# Substitutions in an antibody Fv against a DUF192 domain-containing protein

The target is a DUF192 domain-containing protein from the Bacteroidota/Chlorobiota group.

Target sequence: MKYSIFLVLLVLLTASCQDSSETIPPPSLPEIPFRVDGTLDFLRVGEPILSLDIEIADTDSLRERGMMQRTSFPPESGMLFVFDAQEPRQFWMGNTPLSLDLLFISMDSVVVDIAKRAKPFSDEPIVGGQPAQFVLEVPGGFTDTRGIVEGDRIRWVRN

Starting Fv, with VH and VL each numbered sequentially: VH: EVQLVQSGAEVKKPGASVKVSCKASGYSYTTPNIHWVRQAPGQGLEWIGYIKQHNGAATYARKFQGRVTMTADTSTSTVYMELSSLRSEDTAVYYCARITITMYGTFAYWGQGTLVTVSS VL: DVQVTQSPSSLSASVGDRVTITCRSSQSLLYGKYINRLSWYLHKPGKAPQLLIYEGSKRASGVPDRFSGSGSGTDFTLTISSLQPEDFATYYCQQGLSLPLTFGQGTKVEIK

Predicted structure:
Amino acid sequence: MKYSIFLVLLVLLTASCQDSSETIPPPSLPEIPFRVDGTLDFLRVGEPILSLDIEIADTDSLRERGMMQRTSFPPESGMLFVFDAQEPRQFWMGNTPLSLDLLFISMDSVVVDIAKRAKPFSDEPIVGGQPAQFVLEVPGGFTDTRGIVEGDRIRWVRN
Amino acid sequence: EVQLVQSGAEVKKPGASVKVSCKASGYSYTTPNIHWVRQAPGQGLEWIGYIKQHNGAATYARKFQGRVTMTADTSTSTVYMELSSLRSEDTAVYYCARITITMYGTFAYWGQGTLVTVSS
Amino acid sequence: DVQVTQSPSSLSASVGDRVTITCRSSQSLLYGKYINRLSWYLHKPGKAPQLLIYEGSKRASGVPDRFSGSGSGTDFTLTISSLQPEDFATYYCQQGLSLPLTFGQGTKVEIK
Repeated sequence: MKYSIFLVLLVLLTASCQDSSETIPPPSLPEIPFRVDGTLDFLRVGEPILSLDIEIADTDSLRERGMMQRTSFPPESGMLFVFDAQEPRQFWMGNTPLSLDLLFISMDSVVVDIAKRAKPFSDEPIVGGQPAQFVLEVPGGFTDTRGIVEGDRIRWVRN
Repeated sequence: EVQLVQSGAEVKKPGASVKVSCKASGYSYTTPNIHWVRQAPGQGLEWIGYIKQHNGAATYARKFQGRVTMTADTSTSTVYMELSSLRSEDTAVYYCARITITMYGTFAYWGQGTLVTVSS
Repeated sequence: DVQVTQSPSSLSASVGDRVTITCRSSQSLLYGKYINRLSWYLHKPGKAPQLLIYEGSKRASGVPDRFSGSGSGTDFTLTISSLQPEDFATYYCQQGLSLPLTFGQGTKVEIK
């Protein structure tokens, strides 16, 4: 009887701990809405094989923010980082919860390297295997699923 | 724009502790890794350590092991550096700093600095 | 730990002068094929350090093109092609290859 009362109190204490009212804070920081700033086509032999809506990161502050705190892509979407010149590029997954494929793209709009399934929140730097002027970020696994490979060409336009 | 705003100057006695805050302003998201660097009068810049804001994991320079603690409050985009058992040689300007996702090992953004004076 | 050593420790110069500061690392700062993990900062009393050069030779946004970085591996140079009044400051190199991150001793550039 006394031990059963103690077990009931223990269950009630665990239920109170599972309620976790202090671990469920007020609404978190607002989601950063995905912008549709343009479109990007993957081309083979001059023919489009796939089209994406893209958010364009072409300023220091936009590139800095990148995919930080974003938890999803809209369907058929990516983020295109635009730089002033073709140079060696590196990225890291600071505060980035999504797994990403990173496509390093030359000034001639050719995919020259693909870093696949970058690990969320990783401190490990991702260094493109060839210099790039553009970097396209898409969901991790996208390039395998859609058959995108090094040597593919892209074409993109602003809205 | 990214700005790192630090707490104000502090005057402490030897043996006390100091806690300096660093808040990212102009952001609606959690700032990634925050580093701390100090400069004592007449000295160069010295790295103290960093904290991963998303999970609170921190790494400290060997010199500061056991005296420094870094913490993060993701709800306010604020990190804290606490230095304990203060000595006169801890008198310095303390900076928070961070890298961007396209740079690694380089501090693109710095806080304005916090002067900590330790005097007996 | 990786050490970086600057030279000279101070110099005097006039507006319009060409200034050269060197940074030598105790081990190569080249990461992979292309990336030198070496940065340069400008620092004035009472102000935060300002990034000038990263990855050995890349100018940070908003940095005037009179600032240039060169070198690779263990030997790096910051050059100011024509010194301006706002350039009198202390300059630091910093290695970003491994923890602990370390800075050079600084080079104070003073008005002649």

Every structure and outcome here reflects a computational prediction of the interface, not a laboratory measurement.

## Round 1: VH H54V

With VH H54V introduced, the predicted affinity of the Fv for the target falls. VH His54, in CDR-H2, rests against target Phe121, and valine keeps that contact, although a hydrogen bond from VH Tyr27 to target Glu64 disappears elsewhere. A small branched side chain may be a poorer partner for the phenyl ring than a flat imidazole. The starting design remains the current lead.

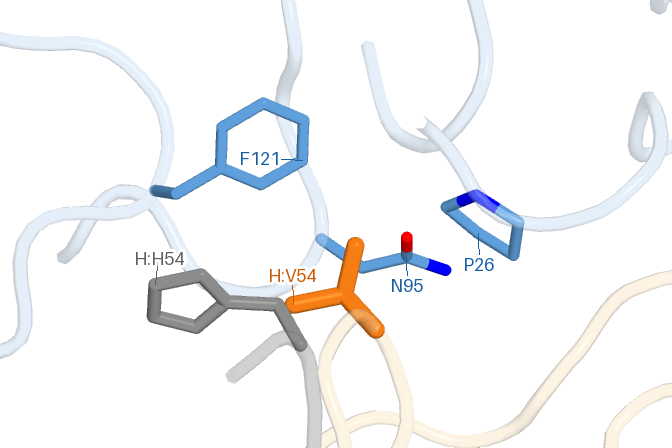
VH H54V, with the old side chain in gray, the new one in orange, and target Pro26, Asn95 and Phe121 in blue. These views use one predicted model apiece and draw its polar contacts as dashes; the text follows the consensus of the predictions, so the two can differ.

## Round 2: VH T30V

Versus the current lead, the VH T30V variant is predicted to bind about equally well. This CDR-H1 position hydrogen-bonds to target Gln69 and Asn95 through its backbone, which probably explains why exchanging a hydroxyl for a methyl matters little. Elsewhere, VL Tyr34 gains a hydrogen bond to target Gln130, while CDR-H3 loses some packing. The substitution is not kept.

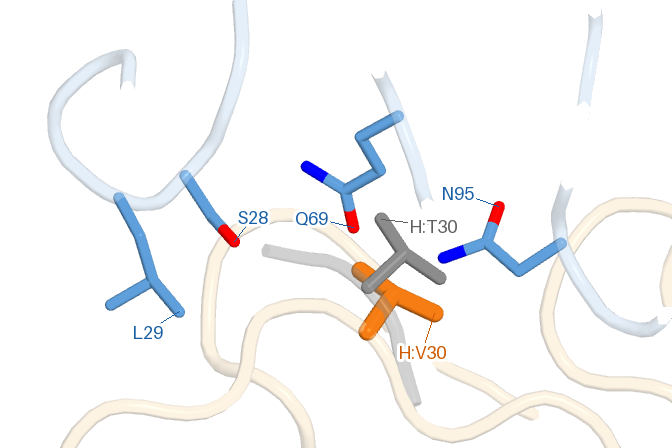
VH T30V with target Ser28, Leu29, Gln69 and Asn95.

## Round 3: VL R37L

With the current lead as the baseline, VL R37L lowers the modelled affinity. VL Arg37, in CDR-L1, hydrogen-bonds to target Gln90 and lies against target Pro125. Leucine, shorter and nonpolar, only grazes Gln90, and new packing of VL Glu55 against that glutamine apparently fails to compensate. Arginine stays.

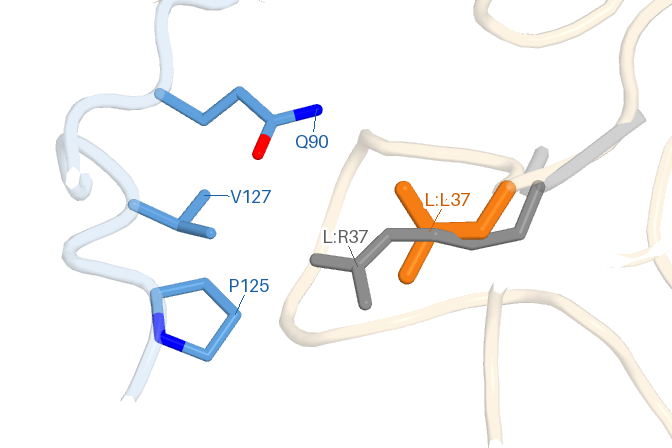
VL R37L with target Gln90, Pro125 and Val127.

## Round 4: VH I99P

Once VH I99P is introduced, the computed affinity rises. Isoleucine and proline both sit against target Trp92 from this CDR-H3 position. Elsewhere, VH Tyr27 loses its hydrogen bond to target Glu64, and VH Arg98 and Ile101 lose packing against target Glu64 and Phe91, respectively.

The contacts therefore do not explain the gain. One possibility is that proline, whose ring restricts the backbone, holds the loop in a shape suited to the target. The I99P variant becomes the current lead.

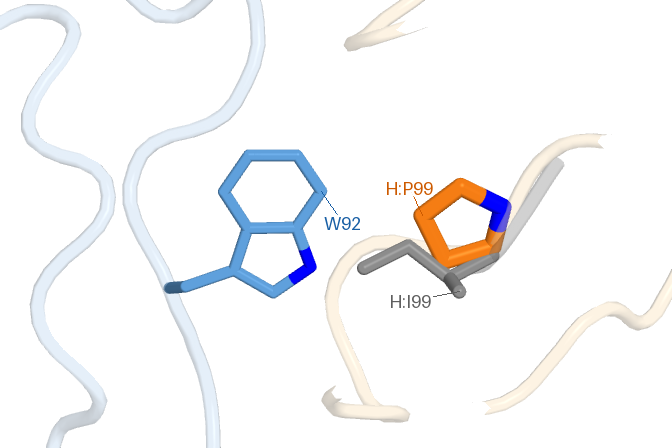
VH I99P beside target Trp92.

## Round 5: VL K58N

Compared with the current lead, the VL K58N variant is expected to bind worse. VL Lys58, in CDR-L2, lies along target Glu87, forms a salt bridge with it and hydrogen-bonds to the backbone of target Pro88. The shorter, neutral asparagine scarcely reaches the glutamate. These losses seem to outweigh any relief from removing a positive charge near target Arg89, and lysine is retained.

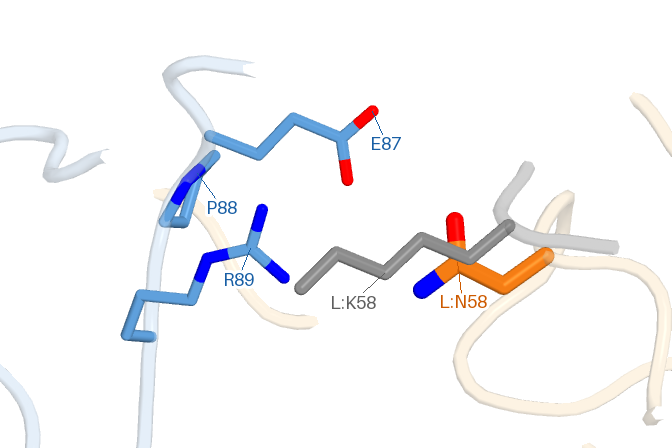
VL K58N with target Glu87, Pro88 and Arg89.

## Round 6: VH T30S

Taking the current lead as the baseline, VH T30S leaves predicted affinity about level. In this lead, VH Thr30 touches target Leu29 and Asn95 and makes a backbone hydrogen bond to the latter. Serine, lacking the methyl group, gives up the packing but keeps the bond, which suggests that threonine's packing contributes little. The lead is unchanged.

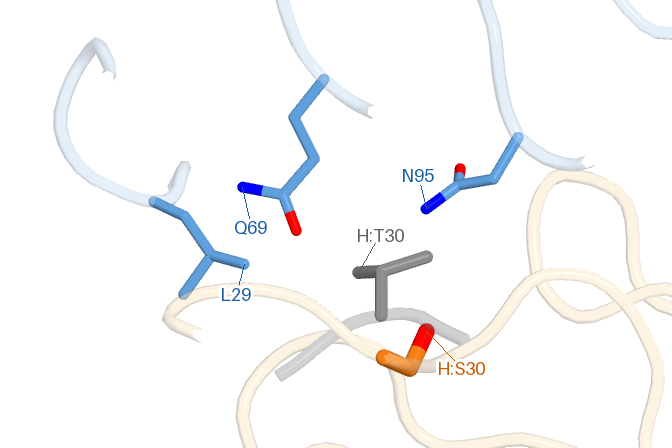
VH T30S with target Leu29, Gln69 and Asn95.

## Round 7: VL Y34F

With VL Y34F in place, the modelled affinity holds steady. Either aromatic ring at this CDR-L1 position lies against target Pro88 and Pro131. Prolines offer nonpolar faces that pair well with aromatic side chains, so the hydroxyl appears dispensable. The substitution is not carried forward.

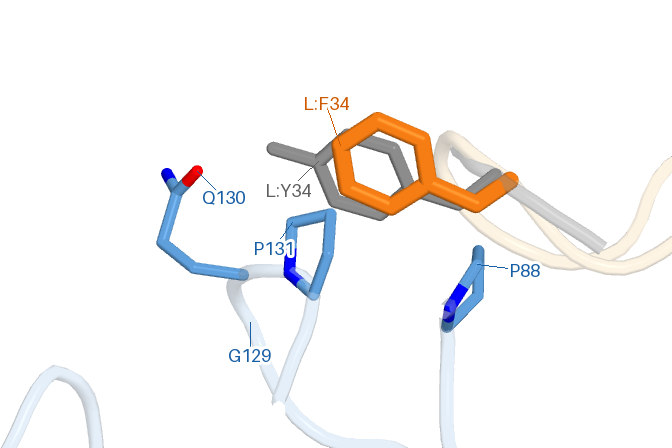
VL Y34F with target Pro88, Gly129, Gln130 and Pro131.

## Round 8: VL K58R

Versus the current lead, the VL K58R variant is computed to bind about as well. Arginine reproduces lysine's packing and salt bridge with target Glu87, its hydrogen bond to the target Pro88 backbone and its proximity to target Arg89. Elsewhere, VH Arg98 loses its salt bridge to target Glu64. Read alongside K58N, the result suggests that a long, positively charged side chain is what matters here. The lead keeps lysine.

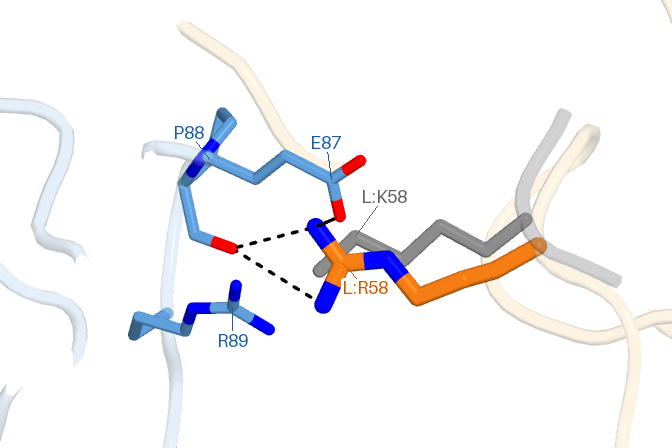
VL K58R with target Glu87, Pro88 and Arg89.

## Round 9: VL I35F

Relative to the current lead, VL I35F raises predicted affinity. In that lead, VL Ile35 of CDR-L1 packs only against target Pro88, whereas phenylalanine spreads across target Pro88, Arg89, Gln90 and Val127.

The broader coverage plausibly outweighs the accompanying losses: VL Arg37 no longer rests on target Pro125, and VL Lys58 gives up its packing against target Glu87 and its bond to the target Pro88 backbone. I35F joins VH I99P in the current lead.

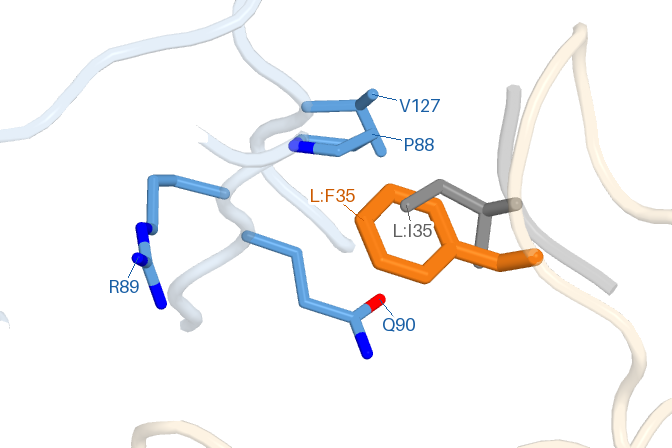
VL I35F with target Pro88, Arg89, Gln90 and Val127.

## Round 10: VH H54V

With VH H54V introduced into this newer lead, the computed affinity falls. Valine still meets target Phe121, as histidine does, but the surroundings shift. Among other changes, VH Lys52 gains a hydrogen bond to the backbone of that phenylalanine, while VH Thr30 and Thr100 lose hydrogen bonds to target Asn95 and Trp92, respectively. A decline in both backgrounds strengthens the inference that histidine suits this site better, and it stays.

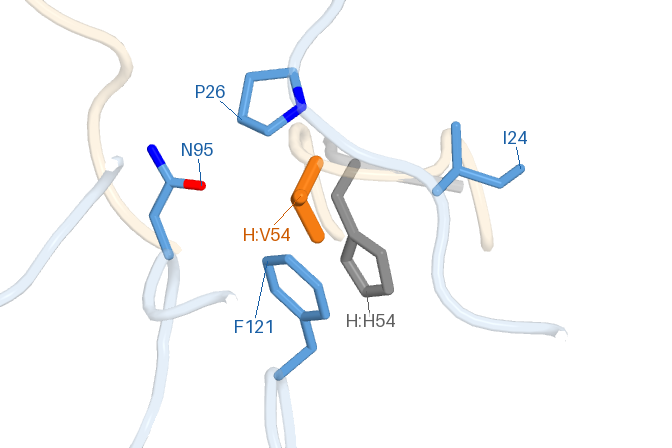
VH H54V with target Ile24, Pro26, Asn95 and Phe121.

## Round 11: VL R37K

Against the current lead, the VL R37K variant is predicted to bind far worse. Lysine preserves both the positive charge and the hydrogen bond to target Gln90, and VH Tyr104 gains packing against target Asp123, so the contacts do not account for so large a drop. Since leucine also fares worse, the site may depend on the reach and planar geometry of the guanidinium group. Arginine is retained.

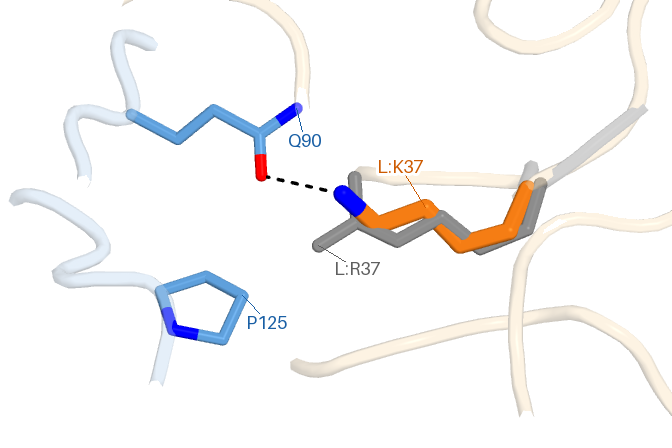
VL R37K with target Gln90 and Pro125.

## Round 12: VH S28T

With the current lead as the reference, VH S28T keeps the modelled affinity near baseline. VH Ser28, in CDR-H1, only brushes target Pro30 and Gln69, and threonine is similarly marginal against target Arg65 and Gln69. The position seems too peripheral for an added methyl to matter, and serine remains.

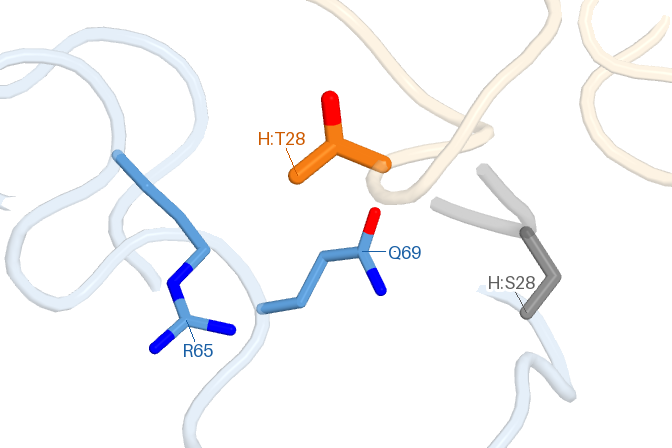
VH S28T with target Arg65 and Gln69, the old binder superimposed on the new pose.

## Round 13: VL F35Y

When VL F35Y is introduced, the expected affinity drops. Tyrosine keeps phenylalanine's contacts with target Pro88, Gln90 and Val127, but trades packing against target Arg89 for a hydrogen bond to its backbone. That bond may not repay the lost packing and the cost of stripping water from the hydroxyl. The lead keeps phenylalanine.

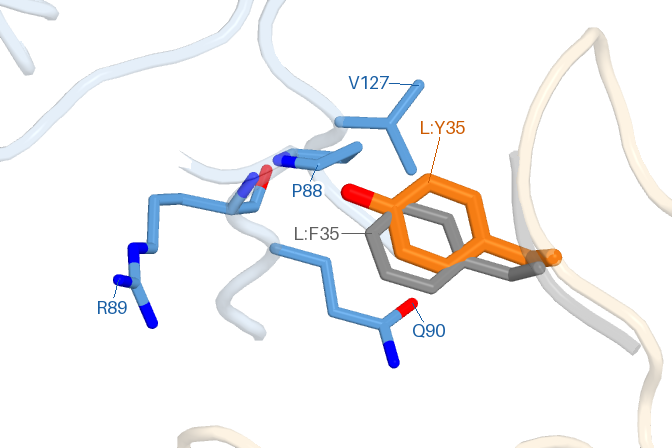
VL F35Y with target Pro88, Arg89, Gln90 and Val127.

## Round 14: VH T30L

Versus the current lead, the VH T30L variant is predicted to bind better. Leucine preserves the backbone hydrogen bonds to target Gln69 and Asn95, forfeits threonine's side-chain bond to that asparagine and settles against target Leu29. Elsewhere, VH Tyr29 gains packing against target Met68, and VH Tyr109 loses contact with target Glu64.

Valine and serine make little difference in earlier leads, so the gain may come from a longer nonpolar side chain engaging target Leu29 more fully than short ones can. T30L is carried forward.

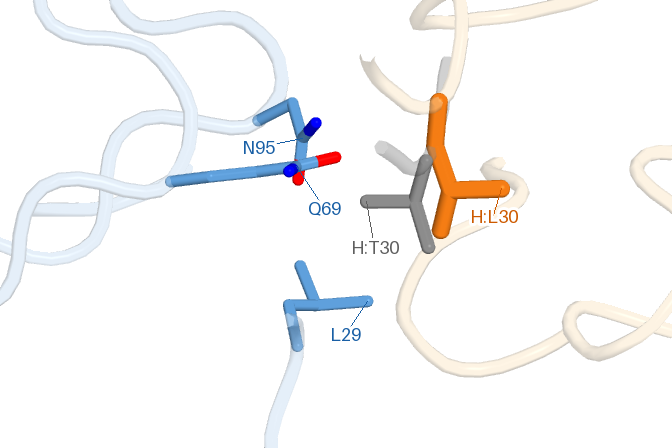
VH T30L with target Leu29, Gln69 and Asn95.

## VH T30L, VH I99P and VL I35F together

The best design overall combines these three substitutions. It is predicted to bind far better than the starting Fv, and its interface is modelled with confidence.

Final Fv: VH: EVQLVQSGAEVKKPGASVKVSCKASGYSYLTPNIHWVRQAPGQGLEWIGYIKQHNGAATYARKFQGRVTMTADTSTSTVYMELSSLRSEDTAVYYCARPTITMYGTFAYWGQGTLVTVSS VL: DVQVTQSPSSLSASVGDRVTITCRSSQSLLYGKYFNRLSWYLHKPGKAPQLLIYEGSKRASGVPDRFSGSGSGTDFTLTISSLQPEDFATYYCQQGLSLPLTFGQGTKVEIK

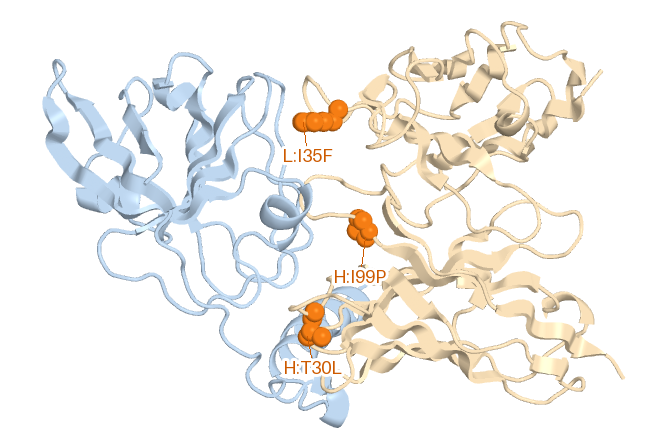
The whole final complex, with the target in pale blue, the binder in pale orange and the side chains that differ from the start as orange spheres.

## What the predictions favor

The modelled interface centres on target Trp92, which is flanked by VH Pro32, Asn33, Pro99 and Tyr104 and hydrogen-bonded by the CDR-H3 backbone. Target Asp123 draws polar partners in VH Asn33, Tyr50 and Lys52, and target Glu64 pairs with VH Tyr29 and Arg98. Of these binder positions only VH 99 is varied, with proline favored over isoleucine, so the importance of the others is inferred from structure alone.

Around this centre, the predictions favor leucine at VH 30 against target Leu29, histidine at VH 54 against target Phe121, and phenylalanine at VL 35 across target Pro88 to Gln90 and Val127. They also favor arginine specifically at VL 37, facing target Gln90, and either lysine or arginine at VL 58, facing target Glu87. VL 34 accepts tyrosine or phenylalanine, and VH 28 serine or threonine.

They disfavor valine at VH 54, a short neutral side chain such as asparagine at VL 58, a hydroxyl on the ring at VL 35, and leucine or, above all, lysine at VL 37.